# Designing an antibody against a barstar-domain protein

The target is a barstar (barnase inhibitor) domain-containing protein from Micromonosporaceae, possibly represented here by just one domain. The site spans β-strands, neighbouring helices and connecting loops.

Target sequence: MREAGTVNVVIDGRFILDEADLHRRLAGALGYGPYYCHDLDDLGRRLASGDPRPLQLVWIYAASLRLALGLELYDRYVRTLEEIEATDVGRDWNERFIFRVFE

The binder is an antibody Fv, numbered sequentially along its heavy and light chains.

Starting design: VH: EVQLVESGGGVVQPGRSLRLSCAASGFTFGGSEMHWVRQAPGRGLEWVAVIRRFGGETHYVDSVKGRFTISRDNSKNTLYLQMNSLRAEDTAVYFCASFTAYSQSPLAYWGQGTLVTVSS VL: DIQMTQSPSSLSASVGDRVTITCRASQSDFSFTNWYQQKPGKAPNLLIFANSLLQSGVPSRFSGSGSGTEFTLTISSLQPEDFAAYYCLQVVYDQSTFGQGTRLEIK

A model of the two together, with the target as the first chain:
Amino acid sequence: MREAGTVNVVIDGRFILDEADLHRRLAGALGYGPYYCHDLDDLGRRLASGDPRPLQLVWIYAASLRLALGLELYDRYVRTLEEIEATDVGRDWNERFIFRVFE
Amino acid sequence: EVQLVESGGGVVQPGRSLRLSCAASGFTFGGSEMHWVRQAPGRGLEWVAVIRRFGGETHYVDSVKGRFTISRDNSKNTLYLQMNSLRAEDTAVYFCASFTAYSQSPLAYWGQGTLVTVSS
Amino acid sequence: DIQMTQSPSSLSASVGDRVTITCRASQSDFSFTNWYQQKPGKAPNLLIFANSLLQSGVPSRFSGSGSGTEFTLTISSLQPEDFAAYYCLQVVYDQSTFGQGTRLEIK
Repeated sequence: MREAGTVNVVIDGRFILDEADLHRRLAGALGYGPYYCHDLDDLGRRLASGDPRPLQLVWIYAASLRLALGLELYDRYVRTLEEIEATDVGRDWNERFIFRVFE
Repeated sequence: EVQLVESGGGVVQPGRSLRLSCAASGFTFGGSEMHWVRQAPGRGLEWVAVIRRFGGETHYVDSVKGRFTISRDNSKNTLYLQMNSLRAEDTAVYFCASFTAYSQSPLAYWGQGTLVTVSS
Repeated sequence: DIQMTQSPSSLSASVGDRVTITCRASQSDFSFTNWYQQKPGKAPNLLIFANSLLQSGVPSRFSGSGSGTEFTLTISSLQPEDFAAYYCLQVVYDQSTFGQGTRLEIK
């Protein structure tokens, strides 16, 4: 496991069918409860508020995820997640959200 | 076809400066995390620097901190490495590379390298 | 800084052999390990990314495994074109570190 209580979440784009499927996987992996709205707005609010931290979110085979979501929606997700990551710059490892994309 | 082409290498005296360029084509450059990696003659690979997708966050290997600056111009699809206060131990072939990227081509493309020789 | 220890530093093998190269990281943080092949006078080529994922176009005889602090590249049946230098790279948010390299030579 991670040495500093880190949550490490991997999303394999080959196994994501659509936006709803993406949120089902994220909700389970991030521990979001029944009040999670399964949309980018709520995901963004929770991640920006530090829920959870520390967190590394990794997308692999993300080209497949882009095909499943479509380019416009995919770009909105990536931009939002990267913007949230950028707000953590300068914080210690145990307070960081880190976003990695492998296409 | 993805291409990364480094330029700006040459022979310089210790204490002088060089600016390396890496021209990119065939992929979405602005969405790419870009790196410089160097290899001294007959030696292994050494990671030098990264500039993240937002273009504002940079990180360096300790031996070049304060002397080298990585930067990018997304409108020109070009990555740069400004190398100041050069030392003999900076002699190497310098590669630009992407380890993670959005593009139509696979991640982890490397350029051909440009040689920097620091000697009297 | 993270230290990467790659072993062996050199290896002699015959065509058809199974070859294993290992990298050990000094820490088990949010790191991922990539594996590269480099032939003389050429830029490195990515073989394995994110510990175990095969890069497009790379033969299936190459595989990667490992987690935590220990990572392994395996070539299941060595081919003539596989004689090269091999490097692991530990990719971390604010720094990356190459192993020292392994020269794979024909026996």

Nothing is measured in a laboratory: all structures and outcomes are computed predictions. Each mutant is built on, and compared with, the best design so far.

## The light-chain loops and their heavy-chain partners

Following F to D at light position 30, the complex shows severely impaired predicted binding. F30 in CDR-L1 lies against target P54, L55, Q56, W93 and I98, whereas the mutant cannot be placed reliably. A charge is probably costly on this largely nonpolar patch.

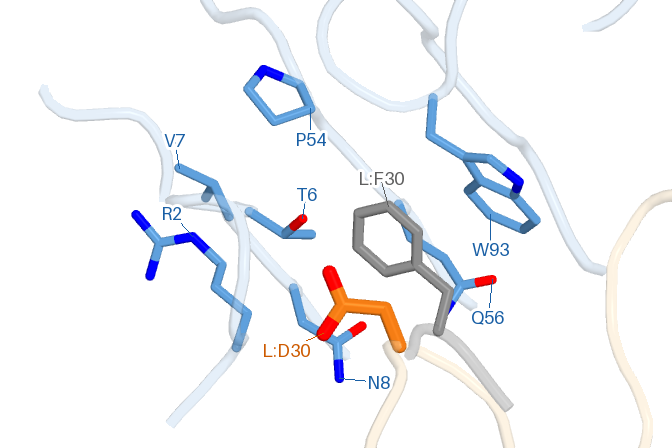
Light F to D at position 30 near target P54, Q56 and W93, with the old side chain gray, the new orange and target residues blue. Throughout, dashed lines are the polar contacts of just the one model drawn; a bond that most other predictions lack is treated as absent in the text.

Versus the best design so far, T to I at heavy position 100 with L to M at light position 53 is predicted to bind worse. Heavy T100 grazes target V101, and light L53 rests on target I60 and Y61. The mutant's placement is uncertain, and either edit could be responsible.

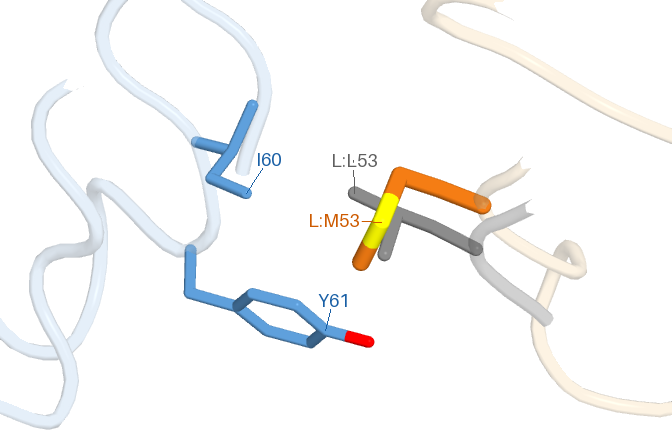
Light L to M at position 53, with target I60 and Y61.

F to L at heavy position 54 with L to W at light position 54 produces looser modelled binding. Heavy F54 in CDR-H2 covers target E82 and E83, while light L54 has no steady contact. No dependable pose emerges; losing the heavy-chain ring is a plausible but unisolated cause.

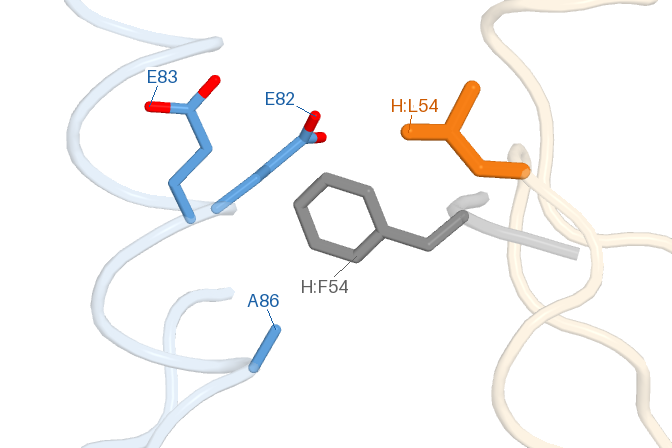
Heavy F to L at position 54, with target E82, E83 and A86.

Predicted affinity following T to S at heavy position 100 and V to L at light position 92 turns out higher. Heavy S100 brushes target E103 instead of V101. Light L92 keeps target W93, while the backbone hydrogen bond to target R100 passes from light 92 to light V91. Heavy R52 gains a salt bridge to target E82, and light D94 reaches target V89, though light Y93 leaves target I98. The loops seem to settle differently, and both edits are carried forward.

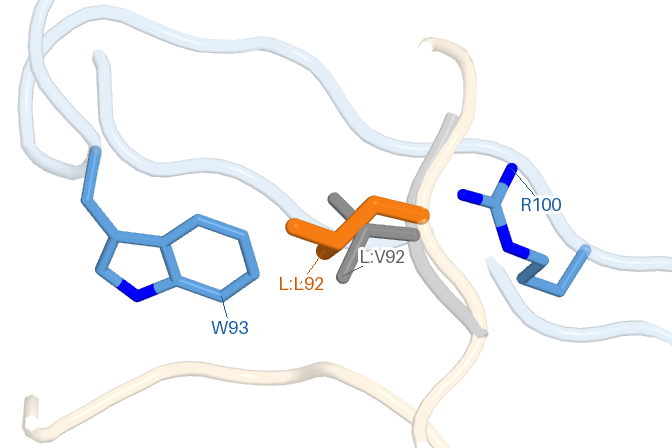
Light V to L at position 92, with target W93 and R100.

Swapping in S to I at light position 31 and Y to D at light position 93 leaves a far weaker predicted binder, without a trustworthy pose. S31 only skims target Q56 and W93, but Y93 in CDR-L3 covers target E85, A86 and V89. Aspartate would remove that cover and put a like charge near E85, although the edits are not separated.

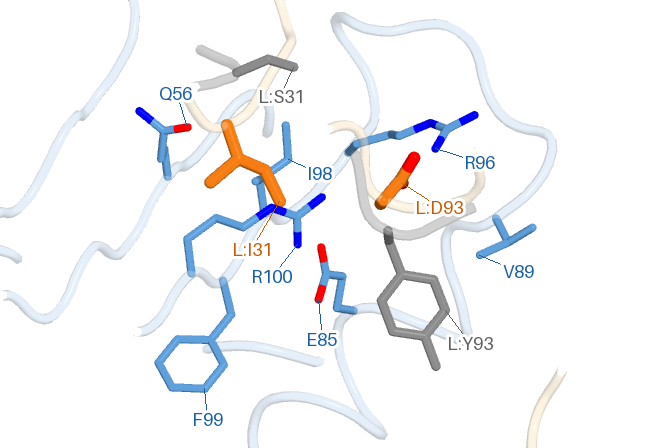
Light Y to D at position 93 and S to I at position 31, with target Q56, E85, V89 and R96.

The computed call for F to Q at light position 30 is essentially no change, and F30 stays. Glutamine only brushes target Q56 and W93, giving up target P54, I98 and a backbone hydrogen bond to Q56. New contacts, including light Q90 with target W93, may compensate. The ring thus appears dispensable, suggesting that the earlier aspartate suffers from its charge or shortness.

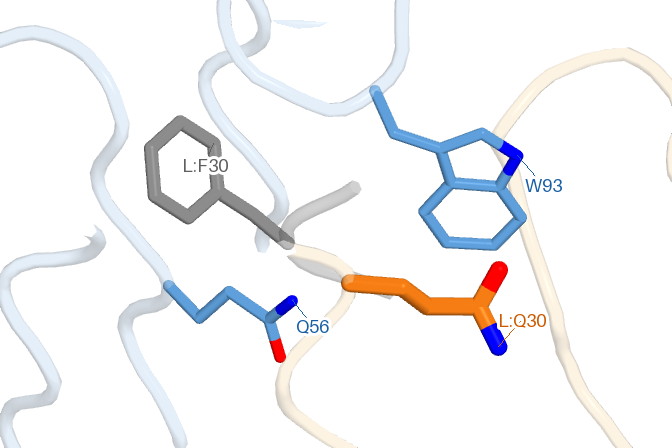
Light F to Q at position 30, with target Q56 and W93.

## The target's helices and strand edge

Following F to Y at heavy position 54 and D to I at light position 29, predicted binding is greatly impaired. Heavy F54 now sits on target D75, V78 and R79, and light D29 on target W93. With no reliable mutant pose, the added hydroxyl and the lost carboxylate both remain suspects.

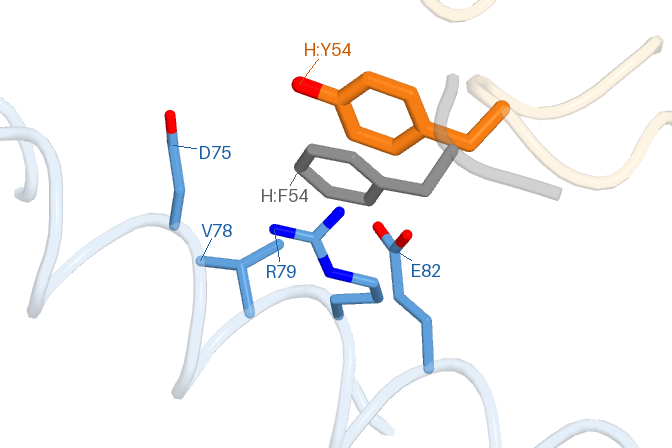
Heavy F to Y at position 54, with target D75, V78, R79 and E82.

Against the best design so far, Y to L at heavy position 102 is expected to bind worse. Y102 in CDR-H3 lies along target R66 and L71, with a backbone hydrogen bond to R66. The mutant's position is unresolved, but a flat ring probably suits the arginine better than branched leucine does.

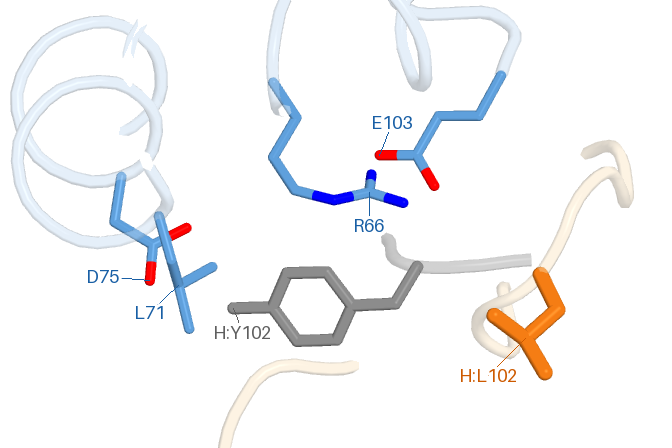
Heavy Y to L at position 102, with target R66, L71 and D75.

S to T at heavy position 105 produces looser predicted binding. Serine just reaches target F102; threonine grazes target V101, F102 and E103. These faint contacts do not explain the loss.

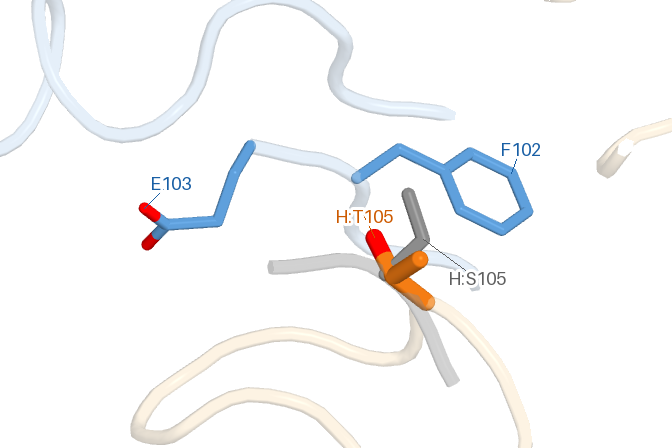
Heavy S to T at position 105, with target F102 and E103.

Modelled affinity following A to I at light position 50 turns out about unchanged, so alanine stays. A50 sits against target F102, whereas isoleucine only skims target I60 and the binder shifts. Heavy E33 and R53 gain salt bridges to target R100 and E85, respectively, but heavy R52 loses target E82 and heavy F54 leaves target V78 and R79. The exchanges appear to cancel.

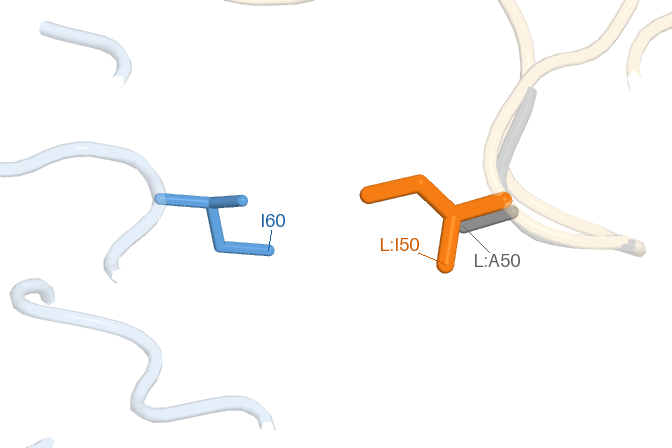
Light A to I at position 50, with target I60.

## CDR-H2 against the helix

Swapping in F to S at heavy position 54 gives a much weaker predicted binder that cannot be positioned with confidence. Small, polar serine presumably cannot replace the ring's cover of target V78 and the hydrocarbon portions of target D75 and R79.

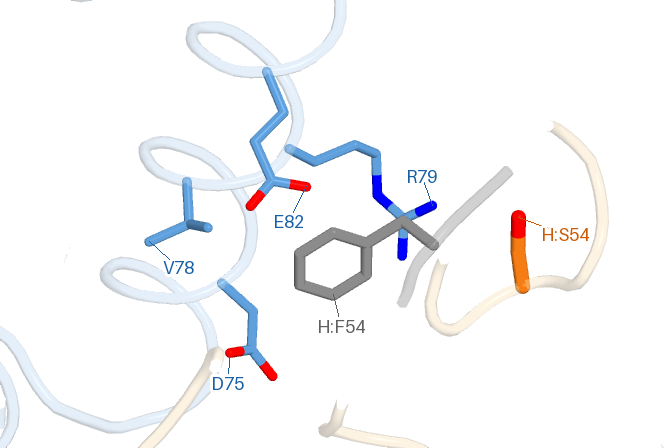
Heavy F to S at position 54, with target D75, V78 and R79.

The computed call for F to V at heavy position 54 with D to E at light position 94 is a large loss. Valine offers the helix less surface, while glutamate lengthens a residue that touches target V89 and forms a salt bridge with target R96. The pose is uncertain, and either edit may contribute.

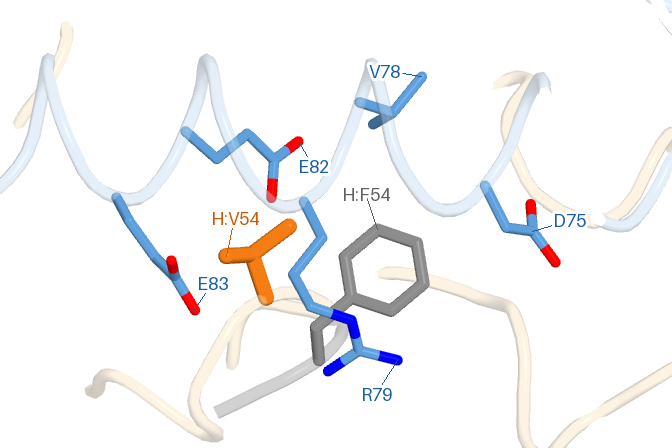
Heavy F to V at position 54, with target D75, V78, R79 and E82.

Following F to L at heavy position 54, now alone, the complex shows impaired predicted binding and no dependable pose. The loss is smaller than with serine, so nonpolar bulk may partly substitute on target D75, V78 and R79, while phenylalanine's flat face seems to fit better.

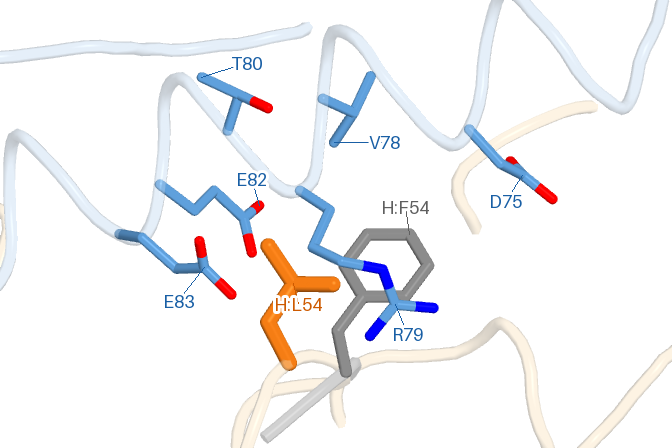
Heavy F to L at position 54, with target D75, V78 and R79.

## CDR-H3 and the light chain around the sheet

Versus the best design so far, Q to N at heavy position 104 with L to I at light position 53 is predicted to bind better. Neither amide at heavy 104 makes steady contact in this comparison. Light I53 keeps target I60 and adds Y61, and heavy Y102 gains target Y74. Snugger packing may help, though neither edit can be credited alone. Both are kept.

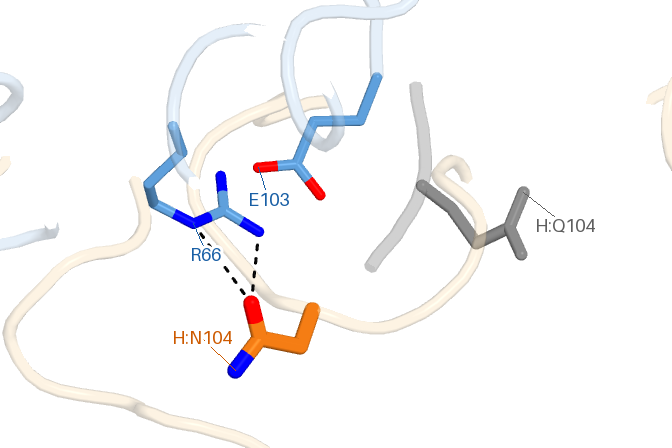
Heavy Q to N at position 104, with target R66 and E103.

L to Y at light position 92 with Y to R at light position 93 produces far looser modelled binding. L92 touches target I98, and Y93 spans target E82, E85, A86 and V89. Neither replacement holds a steady contact. Despite the nearby glutamates, arginine finds no lasting salt bridge, and losing this CDR-L3 packing probably explains the drop.

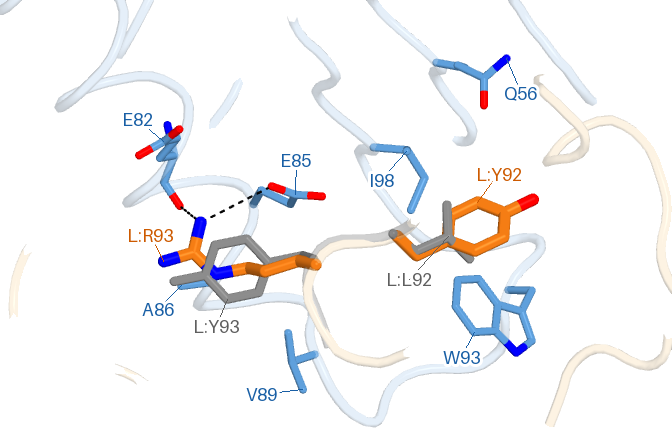
Light L to Y at position 92 and Y to R at position 93, with target E82, E85, V89 and I98.

Predicted affinity following S to R at heavy position 105 and Y to L at light position 93 turns out much lower. Heavy 105 has no steady contact before or after. Light L93 leaves the helix for target W93, R96 and I98, and the binder shifts. Salt bridges form elsewhere, but heavy R52 approaches the like-charged target R100, and contacts with target Y74, R79 and F102 disappear. Tyrosine may anchor the pose, although its replacement is again paired with another edit.

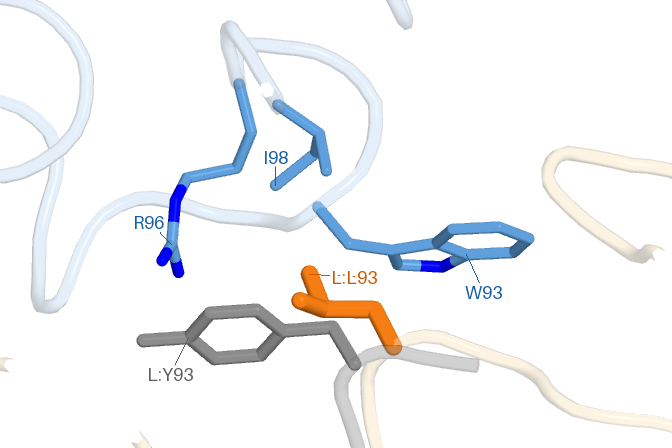
Light Y to L at position 93, with target W93, R96 and I98.

Swapping in F to N at light position 32 leaves a stronger predicted binder, and the edit is retained. F32 touches target V10, Q56, V58 and F102; N32 touches target R100 and F102, while heavy Y102 loses target Y74. The contacts do not readily explain the gain, though a compact amide may sit more comfortably beside the arginine.

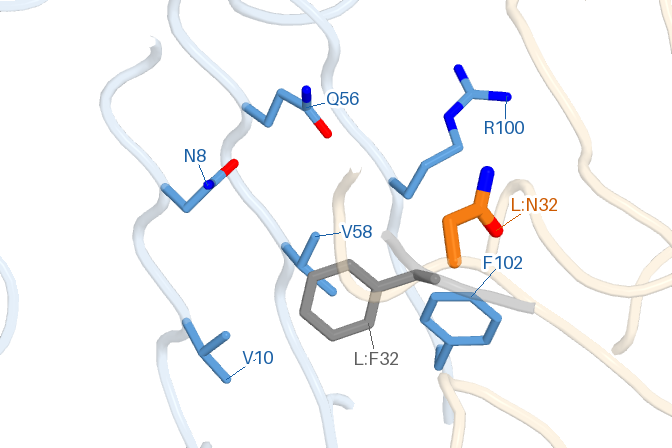
Light F to N at position 32, with target V10, Q56, V58, R100 and F102.

The computed call for P to Q at heavy position 106 is little change, so proline remains. Both residues rest on target F102. Glutamine adds a hydrogen bond to the backbone of target E103, and heavy S105 gains one to that of target V101. Losing proline's rigidity may offset these bonds.

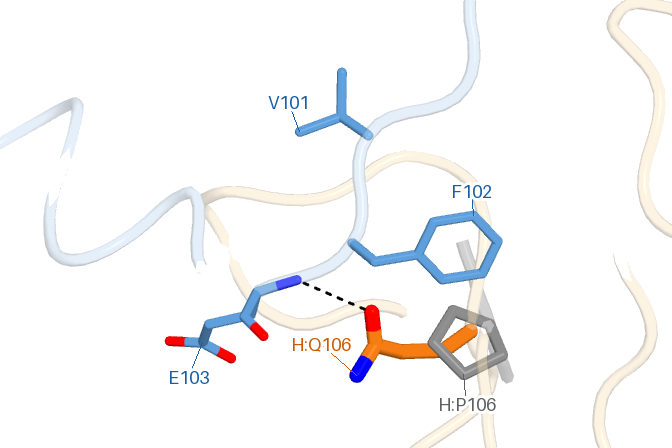
Heavy P to Q at position 106, with target V101, F102 and E103.

## The assembled interface

The best design carries heavy T to S at position 100 and Q to N at position 104, with light F to N at position 32, L to I at position 53 and V to L at position 92. It is predicted to bind far better than the start, with moderate confidence in the interface.

Final design: VH: EVQLVESGGGVVQPGRSLRLSCAASGFTFGGSEMHWVRQAPGRGLEWVAVIRRFGGETHYVDSVKGRFTISRDNSKNTLYLQMNSLRAEDTAVYFCASFSAYSNSPLAYWGQGTLVTVSS VL: DIQMTQSPSSLSASVGDRVTITCRASQSDFSNTNWYQQKPGKAPNLLIFANSILQSGVPSRFSGSGSGTEFTLTISSLQPEDFAAYYCLQVLYDQSTFGQGTRLEIK

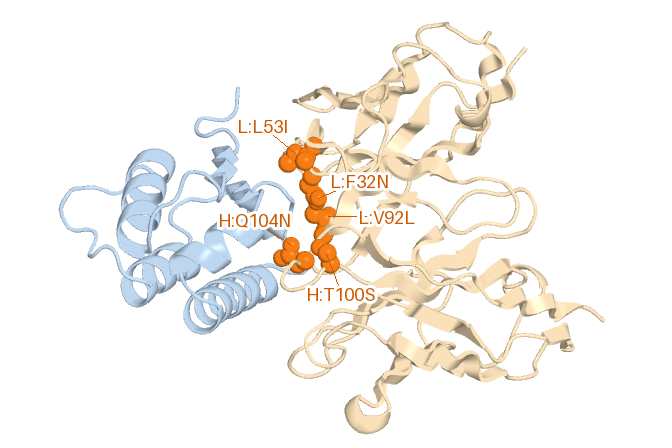
The final complex, with the target pale blue, the binder pale orange and side chains that differ from the start as orange spheres.

In this model, heavy N104 does engage the target, hydrogen-bonding to E82 and the backbones of F99 and V101. Heavy N104 and S105 both pair backbone to backbone with target V101.

On the helices, the predictions favor aromatic side chains: phenylalanine at heavy 54 against target R79, tyrosine at heavy 102 against target R66 and L71, and probably tyrosine at light 93 over target E85, A86 and V89. Heavy R52 and R53 complement target E82, while light D94 pairs with target R96.

Around the sheet, they favor compact polar residues at light 32 and heavy 105 and, on evidence from paired edits, at heavy 100 and 104. Branched nonpolar residues appear to suit light 53, on target I60 and Y61, and light 92, on target W93 and I98. Light 30 accepts phenylalanine or glutamine.

The predictions argue against aspartate at light 30, threonine at heavy 105 and replacing the three helix-facing rings. Added hydrogen bonds or salt bridges do not by themselves promise higher predicted affinity, particularly when packing is lost in exchange.